The target is agmatinase from Clostridia. All structures and binding outcomes below are computed predictions; nothing has been measured experimentally.

Target sequence: MSYPLIRAAYRHYPDLAVLHFDAHADLREDYLGERFSHATVMRLVAEEIGPDRLYQFGIRSGTWGEFAYGQEETNFFMDVITPPLAKLVPELVRRPLYVTIDIDVVDPAFAPGTGTPEPGGCPPGEIFKAIQILQGANVVAFDLVEVCPAYDQSDITAILAAKILREAILAWGGKNDQA

Starting binder sequence: MRREEFRRFLRERLFPFLADIIRNLDELPGPLIIRLALGDDDDDDNVVEIHFHRGRVSVYFGPEIDDEFARAFRRSVGRRVVVSFRDRFDDFFR

The E27D/A70V variant changes a loop residue and a helix 2 residue of the binder. Against the target, it is predicted to be as good a binder as the best design so far, which stays as it was. Neither E27 nor A70 has a steady contact with the target beforehand. Afterwards D27 only grazes the target's G174, and V70 still touches nothing. Both edits are also mild, one keeping the negative charge and the other adding a little bulk, so a flat result is probably what such positions give.

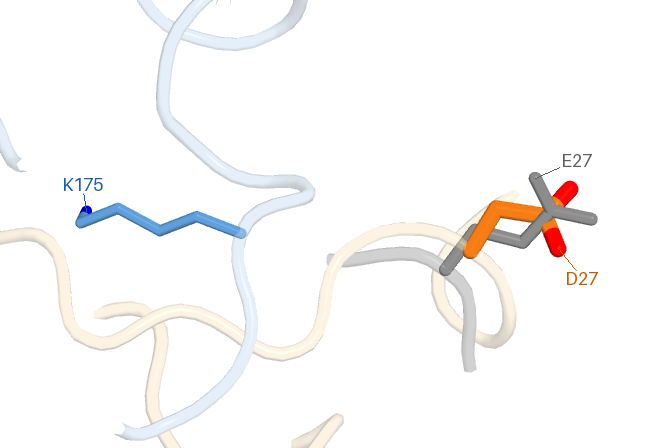
Close-up of E27D, with the old side chain in gray, the new one in orange and the target's K175 in blue. Each close-up shows one of several predicted models, with close polar atoms joined by dashes; the text follows the consensus of the predictions, so the two can differ.

The R13M/F52N variant edits helix 1 and strand 2. With these edits in place, the predicted interaction between binder and target weakens, and the best design so far is kept. R13 starts with a salt bridge to the target's D155 and a contact with I159; M13 still rests against D155 but has no charge to pair with it. The binder's R8 loses its own salt bridge to D155 as well. In strand 2, F52 gives up its contact with the target's I169, and N52 makes only a slight one with G173. Loss of charge pairing at D155 is a likely contributor, but the two edits come together and their shares can't be separated.

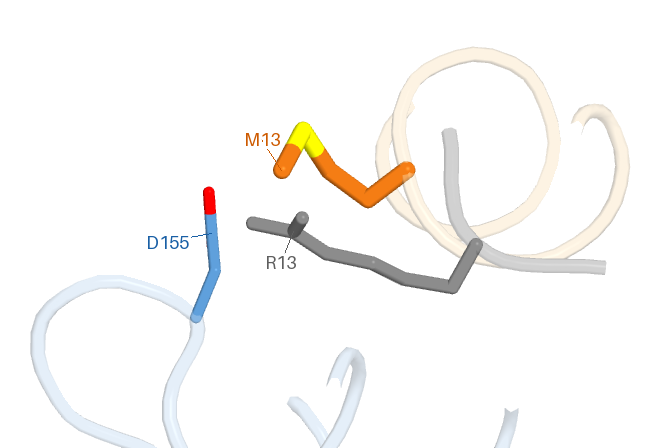
Close-up of R13M beside the target's D155, with the old binder laid onto the new pose.

The R11K/F17R/I34V/D40P variant makes two edits in helix 1, one in strand 1 and one in a loop. Binding is expected to increase relative to the best design so far, and all four edits are carried forward. K11, like R11, has no steady contact. F17 had packed against the target's R166 and I169, while R17 lies along A162. V34 keeps both of I34's neighbors, F142 and I169, despite being smaller. P40 packs on C148, where D40 had only skimmed E146, and the binder's unedited R35 gains a salt bridge with D143. Taking a negative charge away from the acidic E146 may help, though nothing here isolates that edit from the other three.

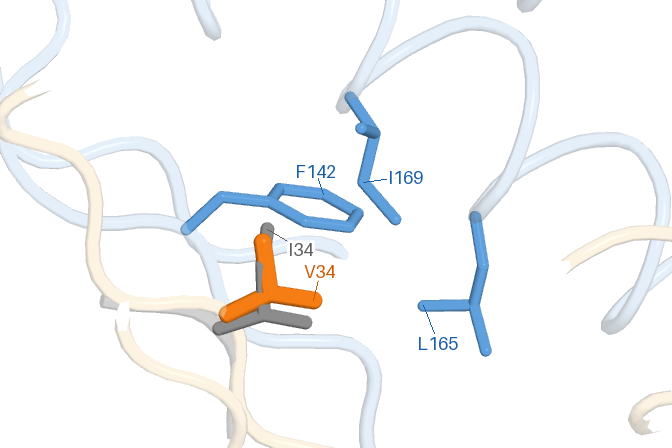
Close-up of I34V with the target's F142, L165 and I169.

The D90E variant lengthens an acidic side chain in helix 3. It is predicted to bind the target as well as the best design so far, so E90 is not carried forward. D90 has no steady contact, and E90 just reaches A8. Nearby, the binder's F89 picks up P4, while R35 loses its salt bridge with D143. The charge at position 90 is unchanged and sits at the margin of the interface, which probably explains the small effect.

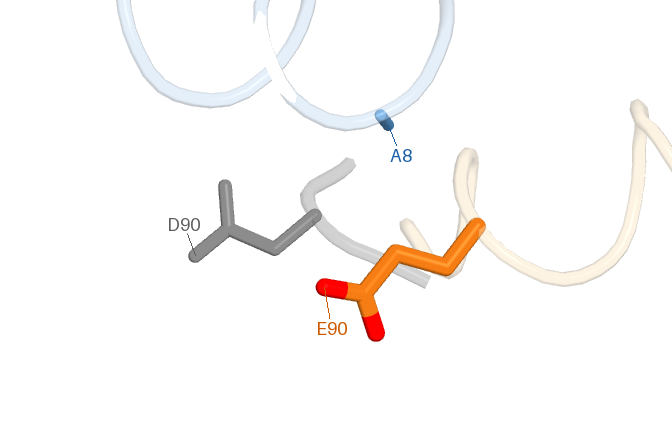
Close-up of D90E near the target's A8, with the old binder laid onto the new pose.

The I21W variant puts a large aromatic side chain in helix 1. The predicted interaction weakens, and I21 stays. This is not for want of contacts: W21 keeps the target's R166 and I169 and adds L170. The neighboring loop rearranges, however, with L28 leaving G173 and P29 trading G174 for I169 and G173. The likeliest reading is that tryptophan is too bulky here, and that its extra contact doesn't repay the disturbance.

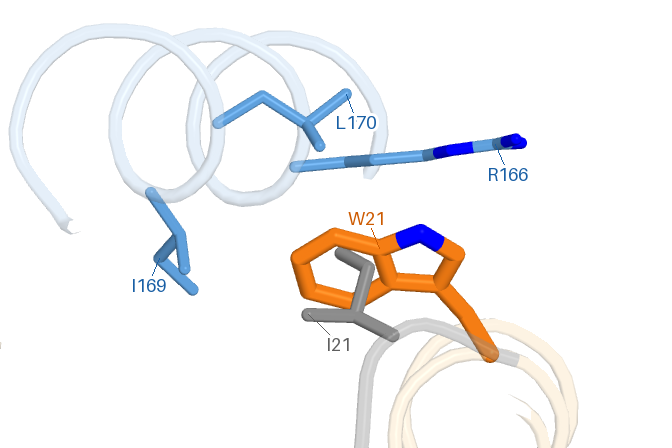
Close-up of I21W with the target's R166, I169 and L170.

The L32V/L38R variant edits strand 1 and the loop just after it. Binding is expected to decrease greatly relative to the best design so far, which remains unchanged. L32 packs among the target's V139, A141, W172 and G173, and L38 sits against V147 and P149. With both edits made, the model no longer places the binder reliably, so the new contacts can't be read. Valine fills less space than leucine, and arginine brings a charge to a greasy contact; either could do harm, and this pair doesn't say which does.

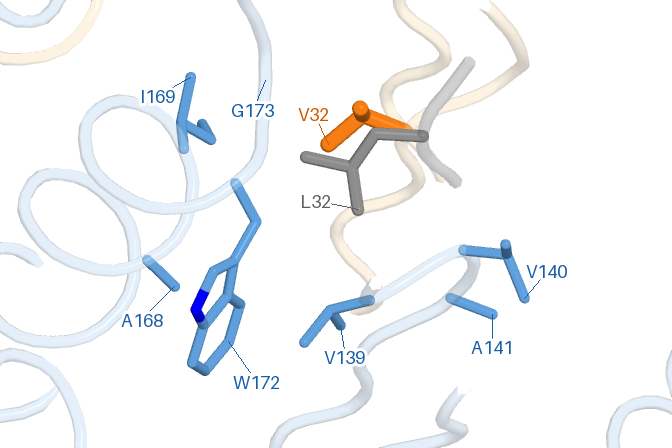
Close-up of L32V, with the variant laid onto the earlier design's pose and the target's V139, V140, A141, A168, I169, W172 and G173 drawn.

The L32H variant tests position 32 alone. Against the target, it is predicted to be a far worse binder than the best design so far, and L32 is kept. Again the model gives no trustworthy placement from which to read contacts. What is put at risk is the same set of neighbors, V139, A141, W172 and G173. Histidine is more polar than leucine, and probably suits these mostly nonpolar surroundings badly.

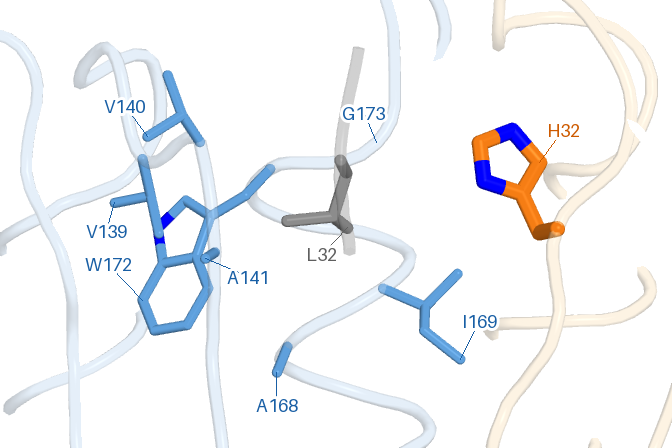
Close-up of L32H, with the variant laid onto the earlier design's pose and the target's V139, V140, A141, A168, I169, W172 and G173 drawn.

The P31R/A37S/D90E/F93Y variant spreads its edits over a loop, strand 1 and helix 3. The predicted interaction persists at the same strength, and none of the four is carried forward. R31 gains a hydrogen bond with the target's Y13 and packs on Y13 and A179. S37 keeps its backbone pairing with L144 but not with E146. E90 again has no steady contact. Y93 leaves A8, A9, H12 and Y13 for P4 and L5, and its backbone bonds to the target's R11. The binder's F92 turns toward L5 and A8, while L32 lets go of A141. Gains and losses may simply cancel.

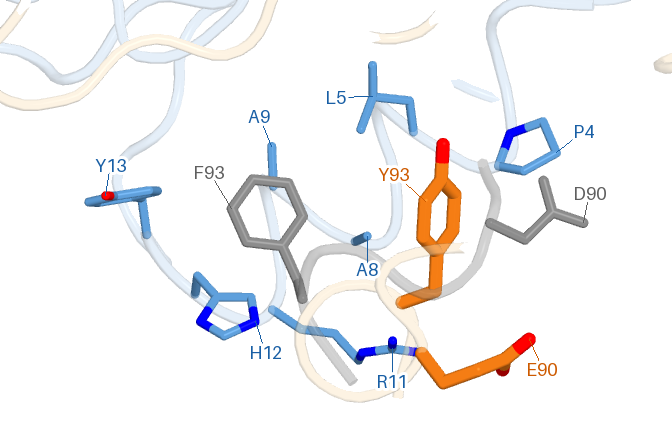
Close-up of F93Y and D90E with the target's P4, L5, A8, A9, R11, H12 and Y13.

The R2S/F9L/D44P/F93D variant touches both ends of the binder, with helix 1 and a loop between. Binding is expected to decrease relative to the best design so far, which stands. The whole pose shifts. F93 had packed on A8, A9, H12 and Y13, and D93 holds none of them. P44 loses the hydrogen bond that D44's side chain made to the backbone of M1. L9 swaps F9's contact with A158 for one with P149, and S2, like R2, touches nothing steadily. Replacing an aromatic ring with a charged, smaller side chain at 93 plausibly hurts, but four edits share the result.

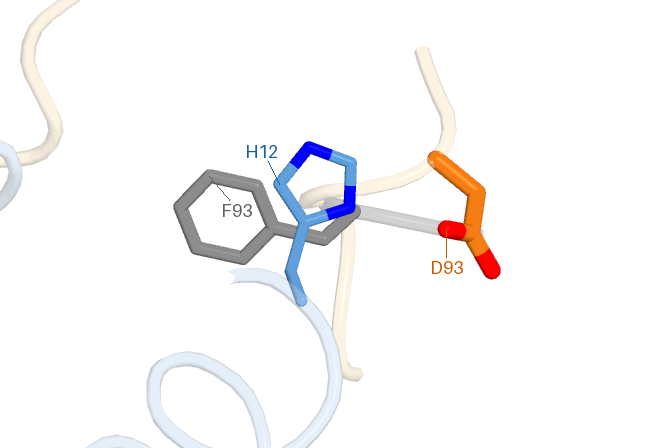
Close-up of F93D near the target's H12, with the old binder laid onto the new pose.

The R7E/L10K variant changes two helix 1 residues. It is predicted to be as good a binder as the best design so far, and neither edit is kept. Neither position has a steady target contact before or after. Elsewhere, L25 gains L170 and F89 gains P4, while R35 loses its salt bridge with D143. The edited side chains' lack of contact fits the flat outcome.

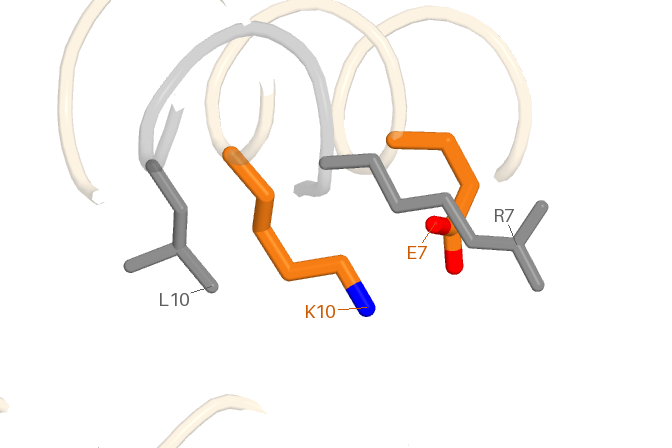
Close-up of R7E and L10K, with the old binder laid onto the new pose and no target residue near enough to draw.

The E5D/L32P/E49R/R94M variant returns to position 32 alongside edits in helix 1, strand 2 and the final loop. The predicted interaction weakens greatly, and the best design so far is retained. P32 keeps only W172 of L32's four neighbors. D5, one carbon shorter than E5, loses A150. Positions 49 and 94 have no steady contact in either form. Poorer filling around position 32 is a reasonable suspect, given L32H, but this variant can't prove it.

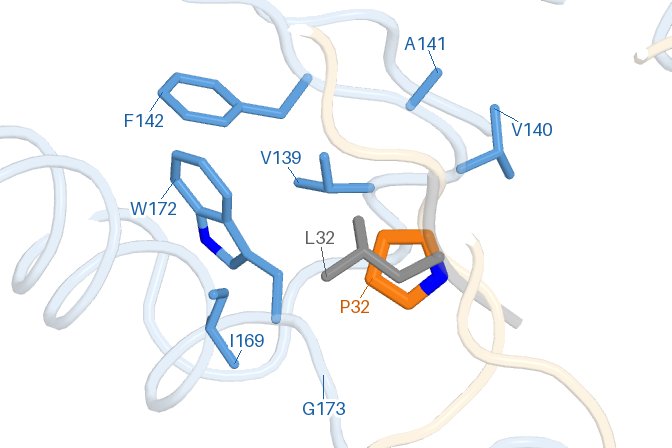
Close-up of L32P with the target's V139, V140, A141, F142, I169, W172 and G173.

The L10K/P16L variant makes two edits in helix 1. Binding is expected to increase relative to the best design so far, and both edits are carried forward. K10's side chain now hydrogen-bonds to the backbone of the target's P149 and D152, where L10 touched nothing steadily. L16 makes no steady contact. Around them, R17 forms a salt bridge with D155, L14 reaches A158 and I21 reaches A162. In exchange, F9 leaves A158, R35 loses its salt bridge with D143, and D44 loses its bond to M1. Since proline fits poorly inside a helix, P16L may steady this one, but its share can't be separated from that of L10K.

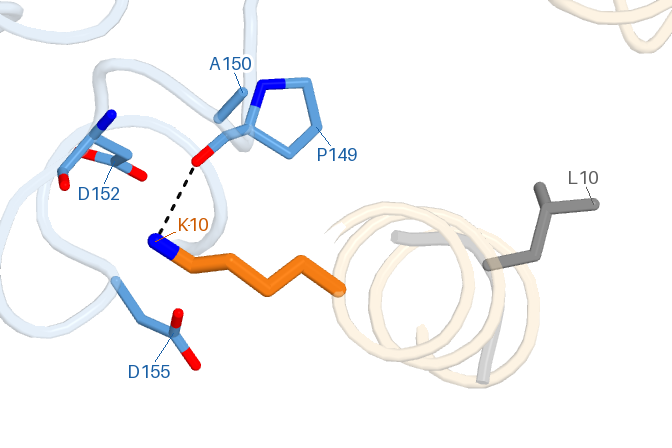
Close-up of L10K with the target's P149, A150, D152 and D155, the old binder laid onto the new pose.

The R13K variant swaps one positive side chain in helix 1 for another. Against the target, it is predicted to bind as well as the best design so far, so R13 remains. K13 keeps the salt bridge with the target's D155. The retained charge probably accounts for the even result.

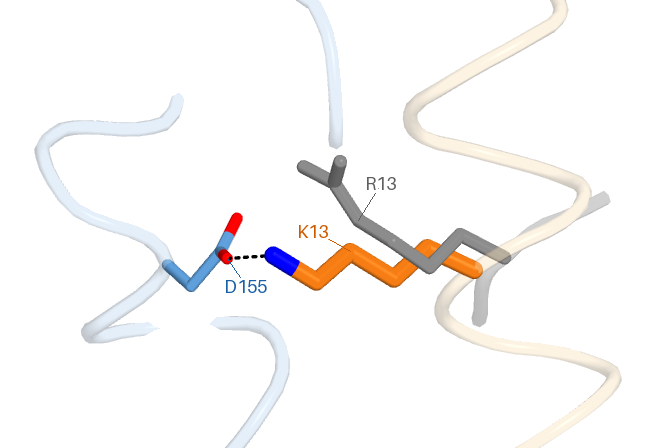
Close-up of R13K beside the target's D155.

The L18K/G30Q/L36I/E49K variant edits helix 1, a loop and both strands. The predicted interaction weakens greatly, and all four edits are dropped. L18 packs on the target's L165, G30 pairs through its backbone with G173, and L36 lies against L144 and L165; E49 only brushes L5. The model can't place the new version dependably, so its contacts stay unknown. A lysine facing L165 is an obvious suspect, since it sets a charge against a greasy side chain, but no single edit can be blamed.

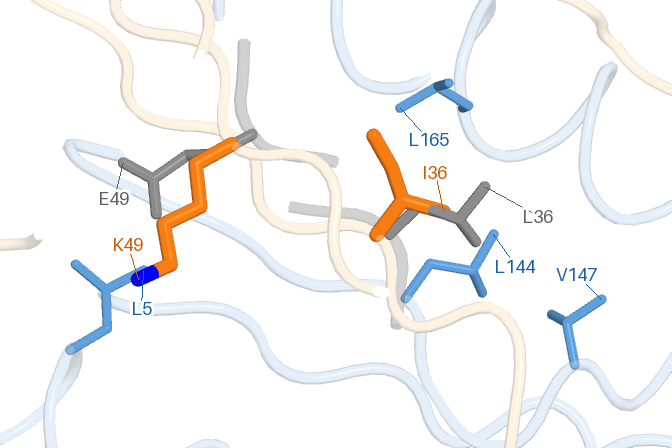
Close-up of L36I and E49K with the target's L5, L144, V147 and L165.

The G39Y variant adds a large aromatic side chain in the loop after strand 1. Binding is expected to stay level with the best design so far, and G39 is kept. Y39 packs on the target's G115, E146, C148 and Y151 while its backbone still pairs with V147. Its neighbor P40 loses C148 and Y151, however. The tyrosine may largely take over contacts that P40 was already making.

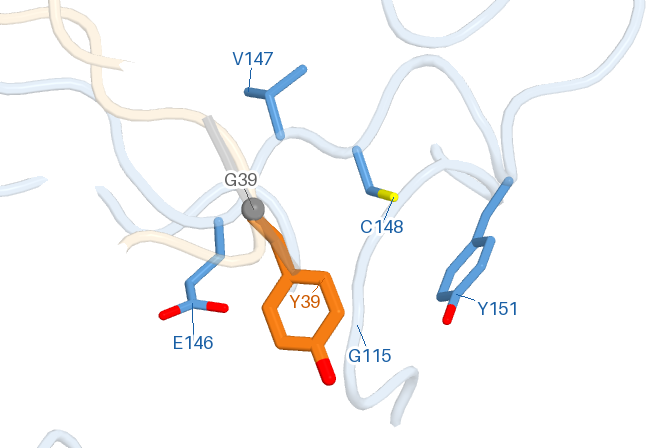
Close-up of G39Y with the target's G115, E146, V147, C148 and Y151.

The I50L variant exchanges two greasy side chains of equal size in strand 2. It is predicted to be a better binder than the best design so far, and L50 is carried forward. Neither side chain has a steady target contact. Small changes appear elsewhere: L14 gains V147, P29 moves from G174 to G173, L28 leaves G173, and L32 trades A141 for F142. These don't clearly explain the gain; an indirect effect through the binder's own packing is possible.

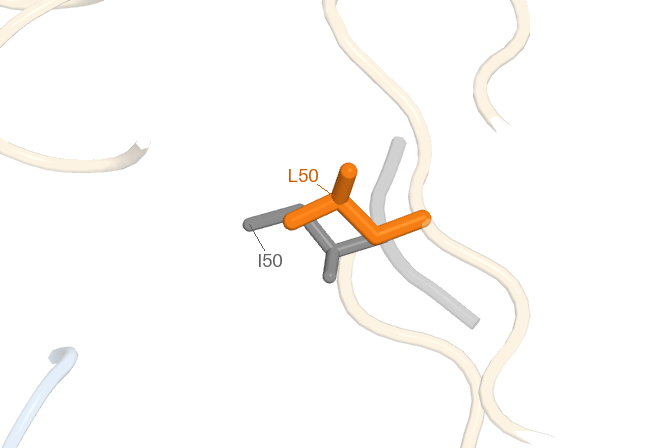
Close-up of I50L, with no target residue near enough to draw.

The best design overall therefore carries L10K, R11K, P16L, F17R, I34V, D40P and I50L, and is predicted to bind far better than the starting design.

Final binder sequence: MRREEFRRFKKERLFLRLADIIRNLDELPGPLIVRLALGPDDDDDNVVELHFHRGRVSVYFGPEIDDEFARAFRRSVGRRVVVSFRDRFDDFFR

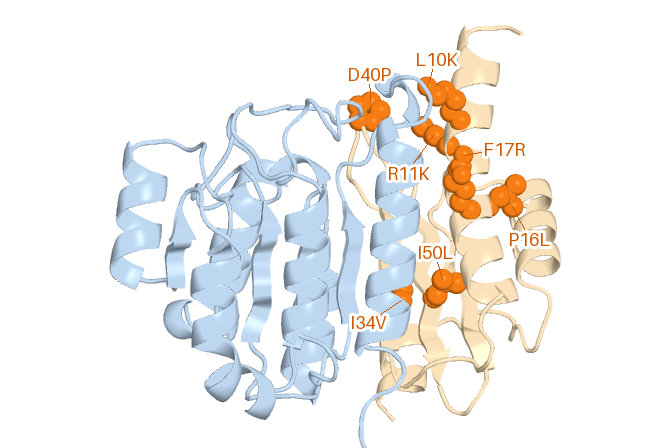
The whole final complex, with the target in pale blue, the binder in pale orange and the side chains that differ from the start as orange spheres.

What this target appears to want, by these predictions, is a greasy strand edge flanked by a positively charged helix. Strand 1 carries the center, pairing by backbone with the target's V140, F142 and L144. Position 32 is the most sensitive: leucine is favored, histidine alone is far worse, and valine and proline each appear in far worse combinations. Position 34 accepts valine. Leucines at 18, 36 and 38 face nonpolar target residues, and the combinations that replace them fare badly, though no edit there is tested alone.

On helix 1, the predictions favor a positive charge at 13, facing D155, where arginine and lysine serve equally. R17 also reaches D155 in the final model, and K10 bonds to the backbone of P149, but both edits arrived in company. At 21, isoleucine is preferred to tryptophan. At 93, an aromatic side chain looks sensible: tyrosine sits in a variant that holds level, aspartate in one that loses ground. Proline at 40 belongs to a successful group, and tyrosine at 39 is tolerated without benefit.

Two cautions remain. More contacts need not mean better predicted binding, as I21W and G39Y show, and the salt bridge between R35 and D143 comes and goes without tracking the outcome. I50L shows, too, that a residue away from the target can still matter. The predictions favor keeping charge and excess bulk out of the greasy center, and placing positive charge where the target's D155 can meet it.